Fitting a helical minibinder to an I36 peptidase inhibitor

How do you cover a surface where aromatic rings and charged groups sit side by side? Rings offer area to bury, while charges are costly to take out of water unless they find a partner. Our target, an Actinomycetes protein of peptidase inhibitor family I36, presents this mixture: strands and loops rich in tyrosine, with aspartate, arginine and lysine among them.

Target sequence: MRTQSKVAKRTAVTAAAAAALIAAGLATAPTATAGNYNGCGWPRVCFYLTDSDWNNGRPTAAYQDVTSSYQDLGSKSYGANYVRNTRNDDRVYLRVHDKYSVTYYWCLPPNSTFHFSDDVRVSGIKIQTQSACPST

Starting minibinder, 72 residues: MSKKERLKKYREKLYKSAIQLLSEKYEEKDKNPQVVHAKMMAFMENSKNIESEEEIKKLFIEVVAELLKGLQ

Here is the predicted structure of the unmutated complex.
Amino acid sequence: MRTQSKVAKRTAVTAAAAAALIAAGLATAPTATAGNYNGCGWPRVCFYLTDSDWNNGRPTAAYQDVTSSYQDLGSKSYGANYVRNTRNDDRVYLRVHDKYSVTYYWCLPPNSTFHFSDDVRVSGIKIQTQSACPST
Amino acid sequence: MSKKERLKKYREKLYKSAIQLLSEKYEEKDKNPQVVHAKMMAFMENSKNIESEEEIKKLFIEVVAELLKGLQ
Repeated sequence: MRTQSKVAKRTAVTAAAAAALIAAGLATAPTATAGNYNGCGWPRVCFYLTDSDWNNGRPTAAYQDVTSSYQDLGSKSYGANYVRNTRNDDRVYLRVHDKYSVTYYWCLPPNSTFHFSDDVRVSGIKIQTQSACPST
Repeated sequence: MSKKERLKKYREKLYKSAIQLLSEKYEEKDKNPQVVHAKMMAFMENSKNIESEEEIKKLFIEVVAELLKGLQ
């Protein structure tokens, strides 16, 4: 039950994702792990509404679809204090509103966490297949 | 409306205009739009005690010029 995914990702961490590396036979594969990070498992981007939710490792919402437009966040993710991207090769754009109510966008790299200050509210998410955020 | 309130609204108008225009341009060029937000937040802080619209505008133009160079 891969949420809305059309992909059966249960087969090995895909040859597609780390395929270029299996020729070495392996020894210790780089971990394209389905690891859990603070209660958030690959390939999810998890939101934590409060500091308590983050401190207890209890995501309040999760997303995993790659989309071409921003998905609006619902009541369990809008204005969250933390977001964690557990994807290994996919960046995430976040739509946020600052203390002047101006909309702007932040890029969250793979395997990264962001802690939003009280002055901002996250309102949207767009998971993309590019692996790097643009440089500053 | 007091002078302080007028200047505050002027700075907020400049802030909003710059972010809305330049963040989209940065994203279109696959540049990091967080740079735009960071520079404009600094503009708001650096201009908060300036009491001349002309001096606020001069600072704004300098910041926007730097951001436009980042699009090149």

The binder meets the site with its first two helices and the loop between them. Each candidate makes one edit to the baseline, meaning the best design so far. All structures and binding effects here are computed predictions, not measurements.

1. M44->L changes a methionine in binder helix 2 that rests against the target's Y100. Predicted binding is stronger, and the edit joins the baseline. Leucine keeps that contact, while binder K16 also reaches Y100 and binder E27 meets target Y93. A less flexible hydrophobic side chain may cover the ring at lower cost.

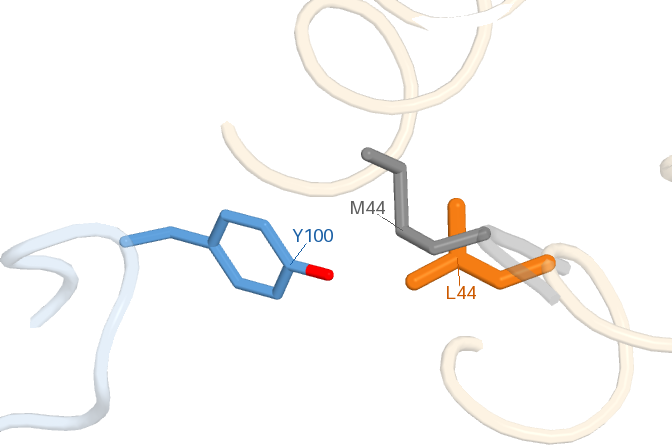
M44->L beside target Y100, with the old side chain gray, the new one orange and the target residue blue. Throughout, dashed lines are the polar contacts of just the one model drawn; a bond that most other predictions lack is treated as absent in the text.

2. E12->S shortens a helix 1 glutamate that also lies against target Y100. The calculation strongly disfavors it and finds no reliable placement for the binder. Serine is probably too short to cover the ring as glutamate's carbon chain does.

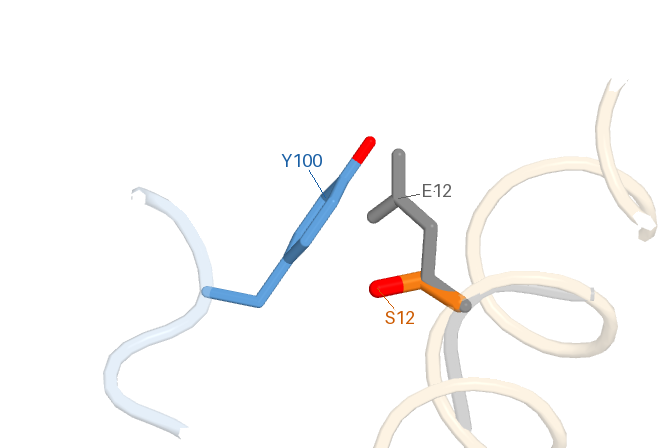
E12->S, shown with target Y100.

3. In the binder's loop, N32->M replaces an asparagine that touches target P134 and hydrogen bonds to its backbone. The edit is expected to help and is carried forward. Methionine finds no consistent partner, but the binder shifts: its K29 meets target Y105, its D30 takes over a hydrogen bond to target Y70 from its E27, and E27 also leaves target Y93. The benefit may come from this rearrangement.

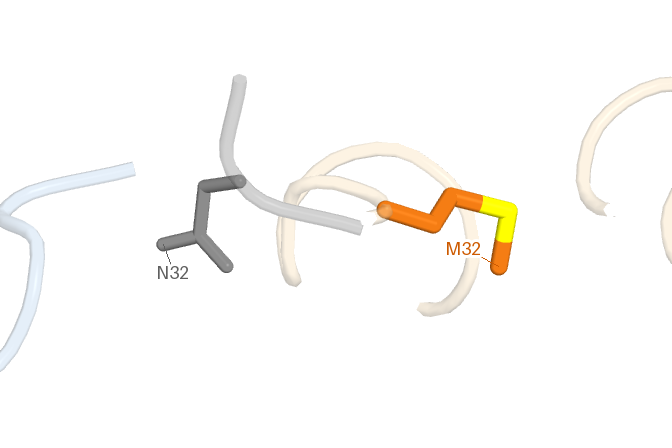
N32->M in the binder's loop, with no target residue near enough to draw.

4. Y15->F removes the hydroxyl from a helix 1 tyrosine that hydrogen bonds to target D98 and sits against Y100 and V102. Predicted binding is far weaker, and the complex becomes uncertain. Since phenylalanine retains the ring, the lost bond to D98 is the likely cause.

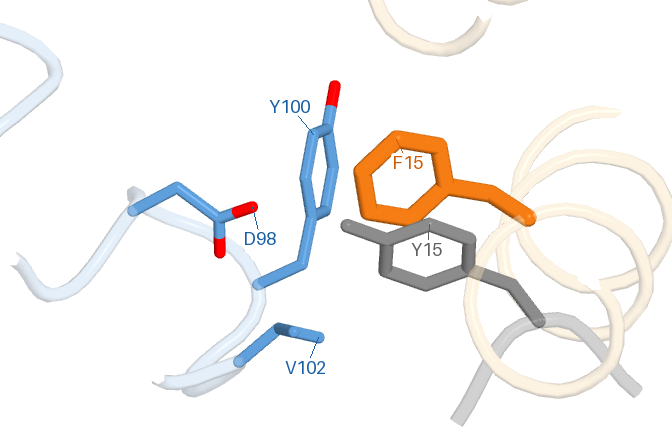
Y15->F with target D98, Y100 and V102.

5. Target D98 also hydrogen bonds to the binder's H37, a helix 2 residue that leans on target Y104. H37->V is expected to hurt badly, leaving no dependable binding arrangement. Valine's short, nonpolar side chain presumably deprives the aspartate of a partner.

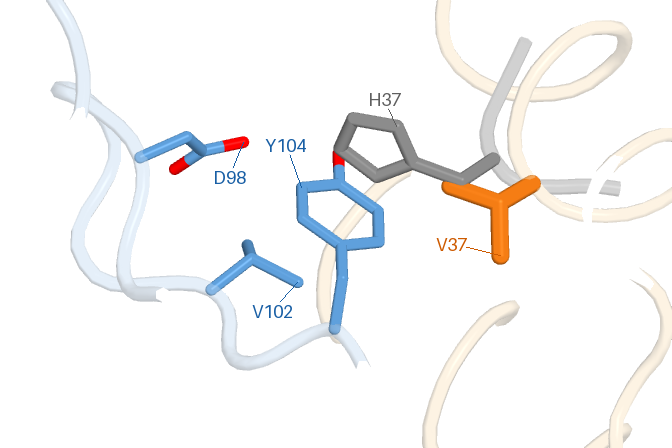
H37->V near target D98, V102 and Y104.

6. Q34->V puts a small, branched residue where a helix 2 glutamine lies against target W106. This candidate is heavily disfavored and has no clear position on the target. Valine may lack the reach to meet the tryptophan, and it is also less suited to a helix.

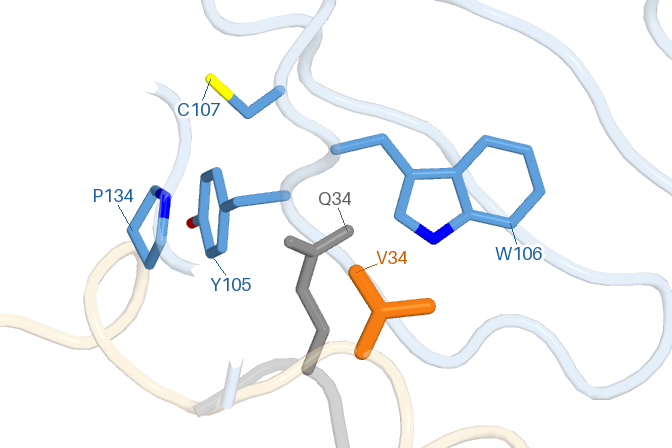
Q34->V with target Y105, W106, C107 and P134.

7. D30->Y alters a binder loop aspartate that hydrogen bonds to target Y70, touches Y93 and Y105, and forms a salt bridge with K126. Predicted binding is much weaker, with no trustworthy structure to inspect. Losing the charge pair, crowding the tyrosines, or both could be responsible.

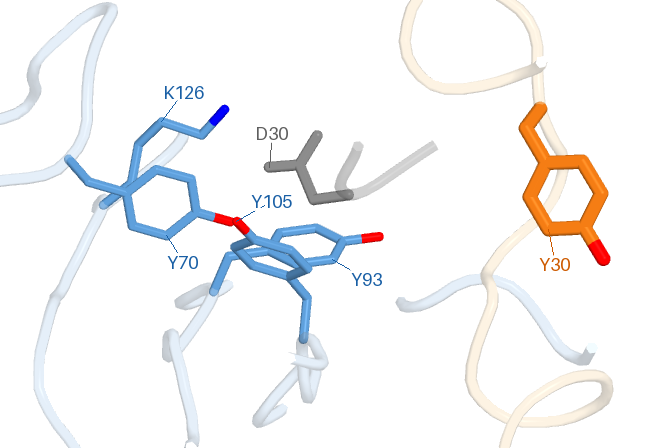
D30->Y among target Y70, Y93, Y105 and K126.

8. L44->F offers target Y100 an aromatic neighbor in place of the binder's leucine. The calculation strongly disfavors the swap and cannot settle on a complex. As methionine and leucine both fit here, the broad, rigid ring may simply be the wrong shape.

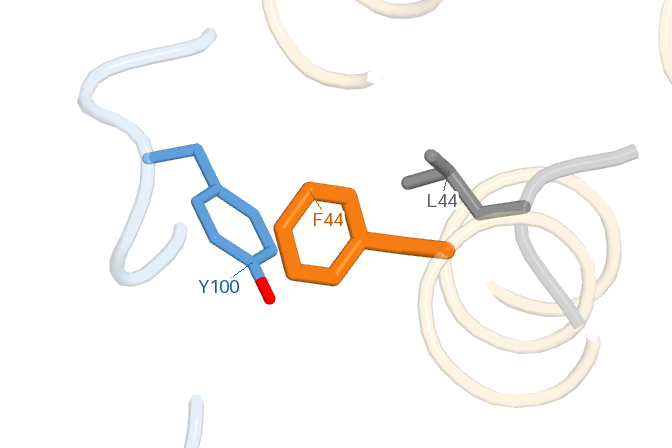
L44->F next to target Y100.

9. H37->R exchanges the binder histidine touching target D98 and Y104 for a long, positive side chain. Predicted binding falls sharply, and the binder's placement is unresolved. Arginine could in principle pair with aspartate, so this result and the valine one suggest that histidine's size and bonding geometry matter together.

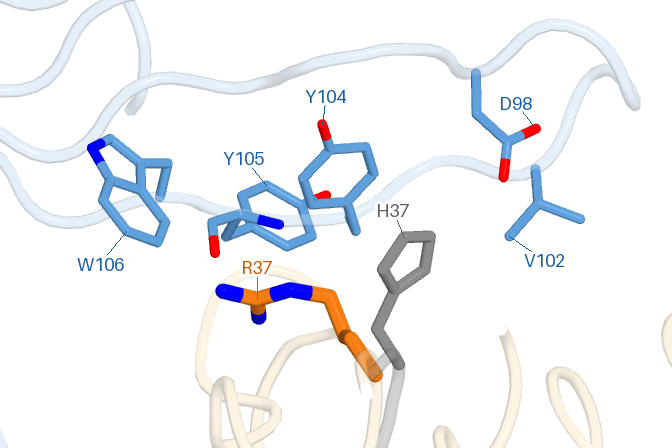
H37->R with target D98, V102, Y104, Y105 and W106.

10. I19->V trims one carbon from a helix 1 isoleucine in contact with target V102. On this baseline it is expected to hurt greatly, and no convincing complex emerges. Looser packing is possible, but the contacts do not explain so large an effect.

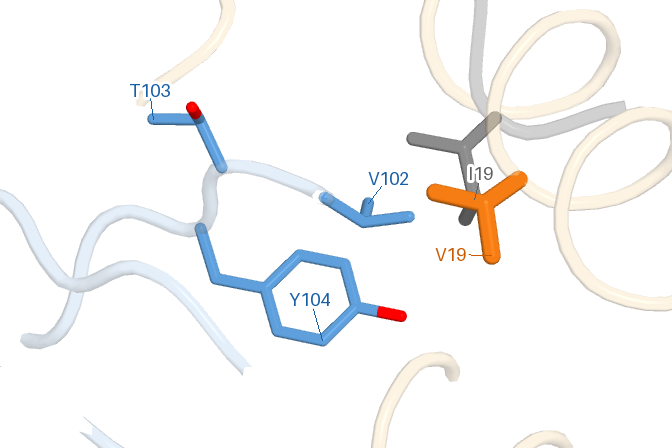
I19->V alongside target V102, T103 and Y104.

11. D30->Q makes the binder's loop aspartate longer and neutral where it meets target Y70, Y93, Y105 and K126. Predicted binding is far weaker, without a reliable docking position. Glutamine and tyrosine differ in shape yet both remove the negative charge, which points to the salt bridge as important.

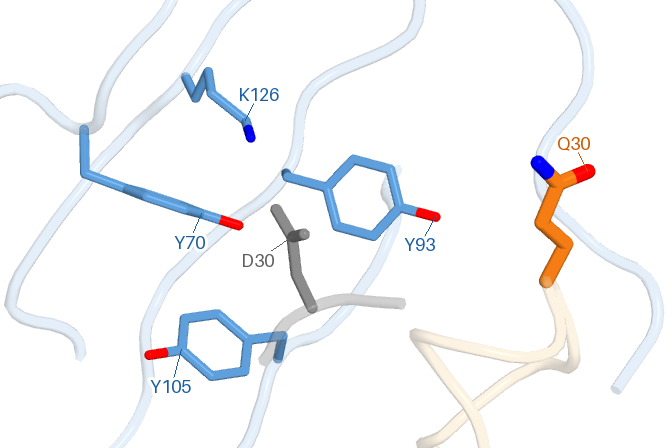
D30->Q among target Y70, Y93, Y105 and K126.

12. E24->K reverses the charge of a helix 1 residue that has no lasting contact with the target. The calculation favors it, making this the new baseline. The lysine lies against target Y105 and the binder moves: its Y15, Q20 and S23 gain packing against target D98, T103 and Y104 respectively, while its K29 leaves Y105 and its D30 leaves Y70. Better contact along helix 1 apparently outweighs having the lysine near the target's positive K126.

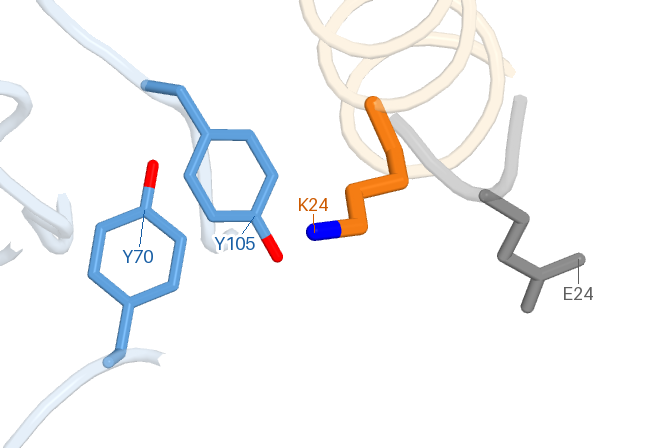
E24->K with target Y70 and Y105.

13. Q34->R replaces the binder glutamine that now touches target W106 and C107 and hydrogen bonds to the C107 backbone. Predicted binding is much weaker. Arginine still reaches W106 but loses its hold on C107, suggesting that length alone cannot stand in for glutamine's neutral amide.

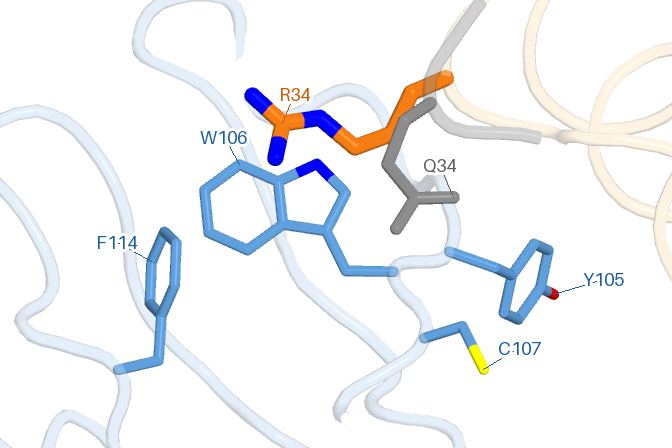
Q34->R near target Y105, W106, C107 and F114.

14. Q34->V returns on the current baseline, where the glutamine engages both W106 and C107 of the target. Again it is strongly disfavored, and the bound arrangement is uncertain. With both a shorter and a longer replacement faring poorly, glutamine seems a particularly close fit.

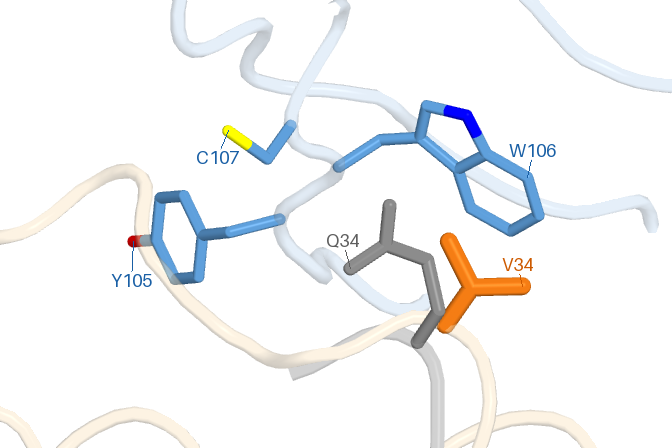
Q34->V with target Y105, W106 and C107.

15. I19->V also comes up again, shortening the side chain against target V102 in a binder that now carries K24. This time predicted binding is far stronger, and the edit is kept. Valine stays on V102, binder K31 meets target T136, and binder H37 regains a hydrogen bond to target D98 that had lapsed. Only E24->K separates this from candidate 10, so the shift that came with it may have made a smaller residue the better fit.

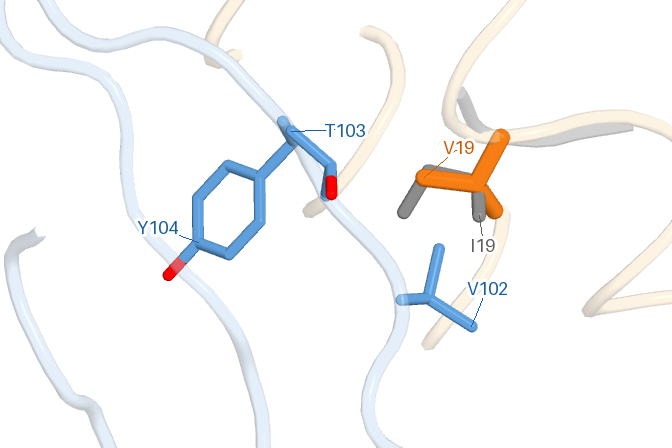
I19->V in the K24 binder, with target V102, T103 and Y104.

16. Y15->K substitutes a flexible, positive side chain for the binder tyrosine that bonds to target D98 and covers Y100 and V102. It is expected to hurt severely and yields no credible complex. Taken with the phenylalanine result, this suggests that the site needs ring and hydroxyl together, and that an opposite charge is not enough.

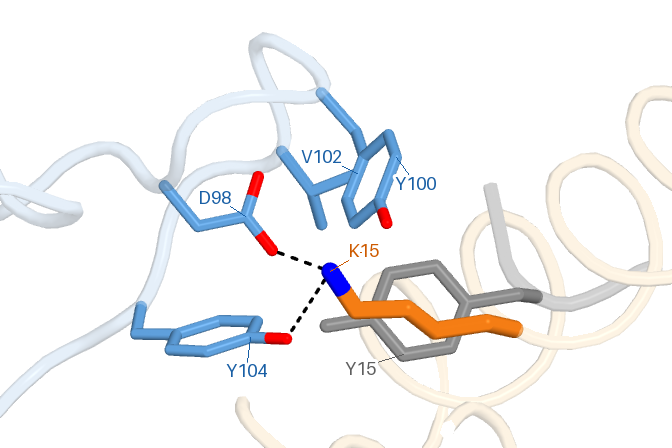
Y15->K with target D98, Y100, V102 and Y104.

17. E27->M removes a helix 1 glutamate that now touches target Y70 and Y93, hydrogen bonds to Y70 and pairs with K126. Predicted binding is weaker, so the baseline stands. Methionine nestles among target Y70, Y93 and Y105 but makes neither polar interaction. Binder M32 trades target S135 for C133, binder Q20 leaves T103, and binder K24 is no longer near K126. The added packing probably cannot repay the lost hydrogen bond and salt bridge.

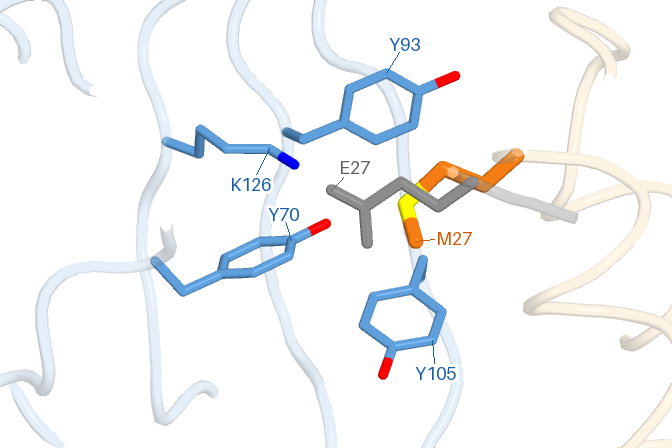
E27->M among target Y70, Y93, Y105 and K126.

18. M32->N restores the binder's original loop residue, at a point when methionine lies against target S135 and T136 and shares a backbone hydrogen bond with T136. The reversal is strongly disfavored. Asparagine touches target P134 instead, binder V35 meets T136, binder E27 exchanges packing on target Y70 for Y105, and binder Q20 loses T103. Methionine now appears to hold the loop against the target's tail, with effects reaching helix 1.

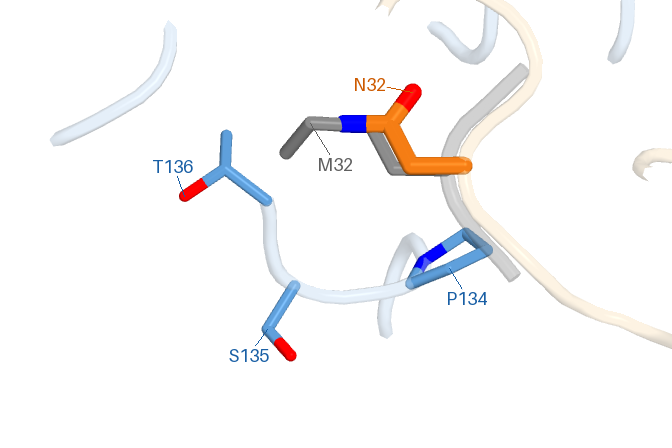
M32->N beside target P134, S135 and T136.

19. Q20->T shortens a helix 1 glutamine that rests on target T103. Predicted binding is essentially unchanged, and the baseline keeps glutamine. Threonine preserves the contact and adds a hydrogen bond to the T103 backbone, which may do little more than replace a bond to water.

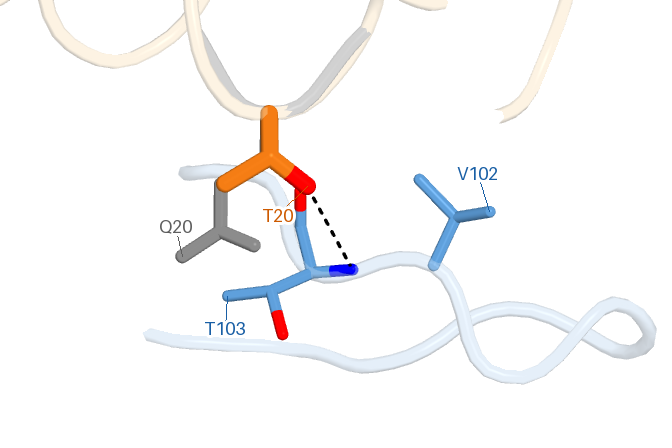
Q20->T with target V102 and T103.

The best design overall is candidate 15, which combines M44->L, N32->M, E24->K and I19->V. Its predicted binding is far stronger than the starting design's, and its interface is modelled with confidence.

Final sequence: MSKKERLKKYREKLYKSAVQLLSKKYEEKDKMPQVVHAKMMAFLENSKNIESEEEIKKLFIEVVAELLKGLQ

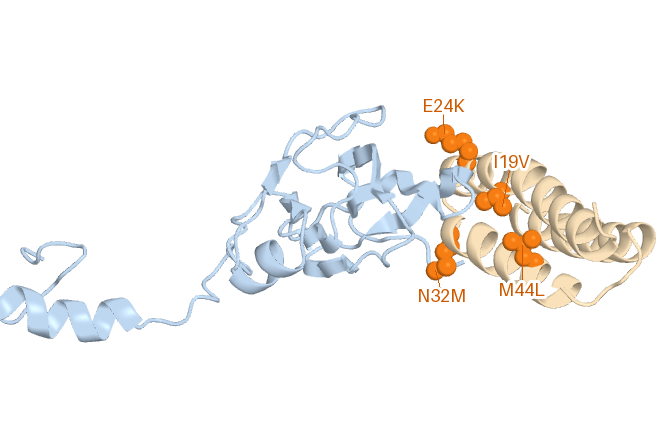
The final complex, with the target pale blue, the binder pale orange and side chains that differ from the start as orange spheres.

What does this target want from a binder? Around its D98, the predictions favor rings that can hydrogen bond: tyrosine at binder position 15 and histidine at 37. Neither nonpolar nor positively charged replacements serve. Against target Y100, they favor leucine at 44 over methionine or phenylalanine, and glutamate at 12 over the short serine. Beside target W106, they favor glutamine at 34 over valine or arginine.

Near the target's Y70, Y93 and Y105, the predictions favor acidic residues at binder positions 27 and 30, which in the final model pair with target K126 and R91 respectively. Avoid trading those charges for hydrophobic contact. Methionine at 32 is favored along the target's tail, and lysine at 24 against Y105, while position 20 accepts glutamine or threonine. Against target V102, position 19 calls for a branched hydrophobic residue matched to the rest of the helix: isoleucine is favored with binder E24, and valine with K24.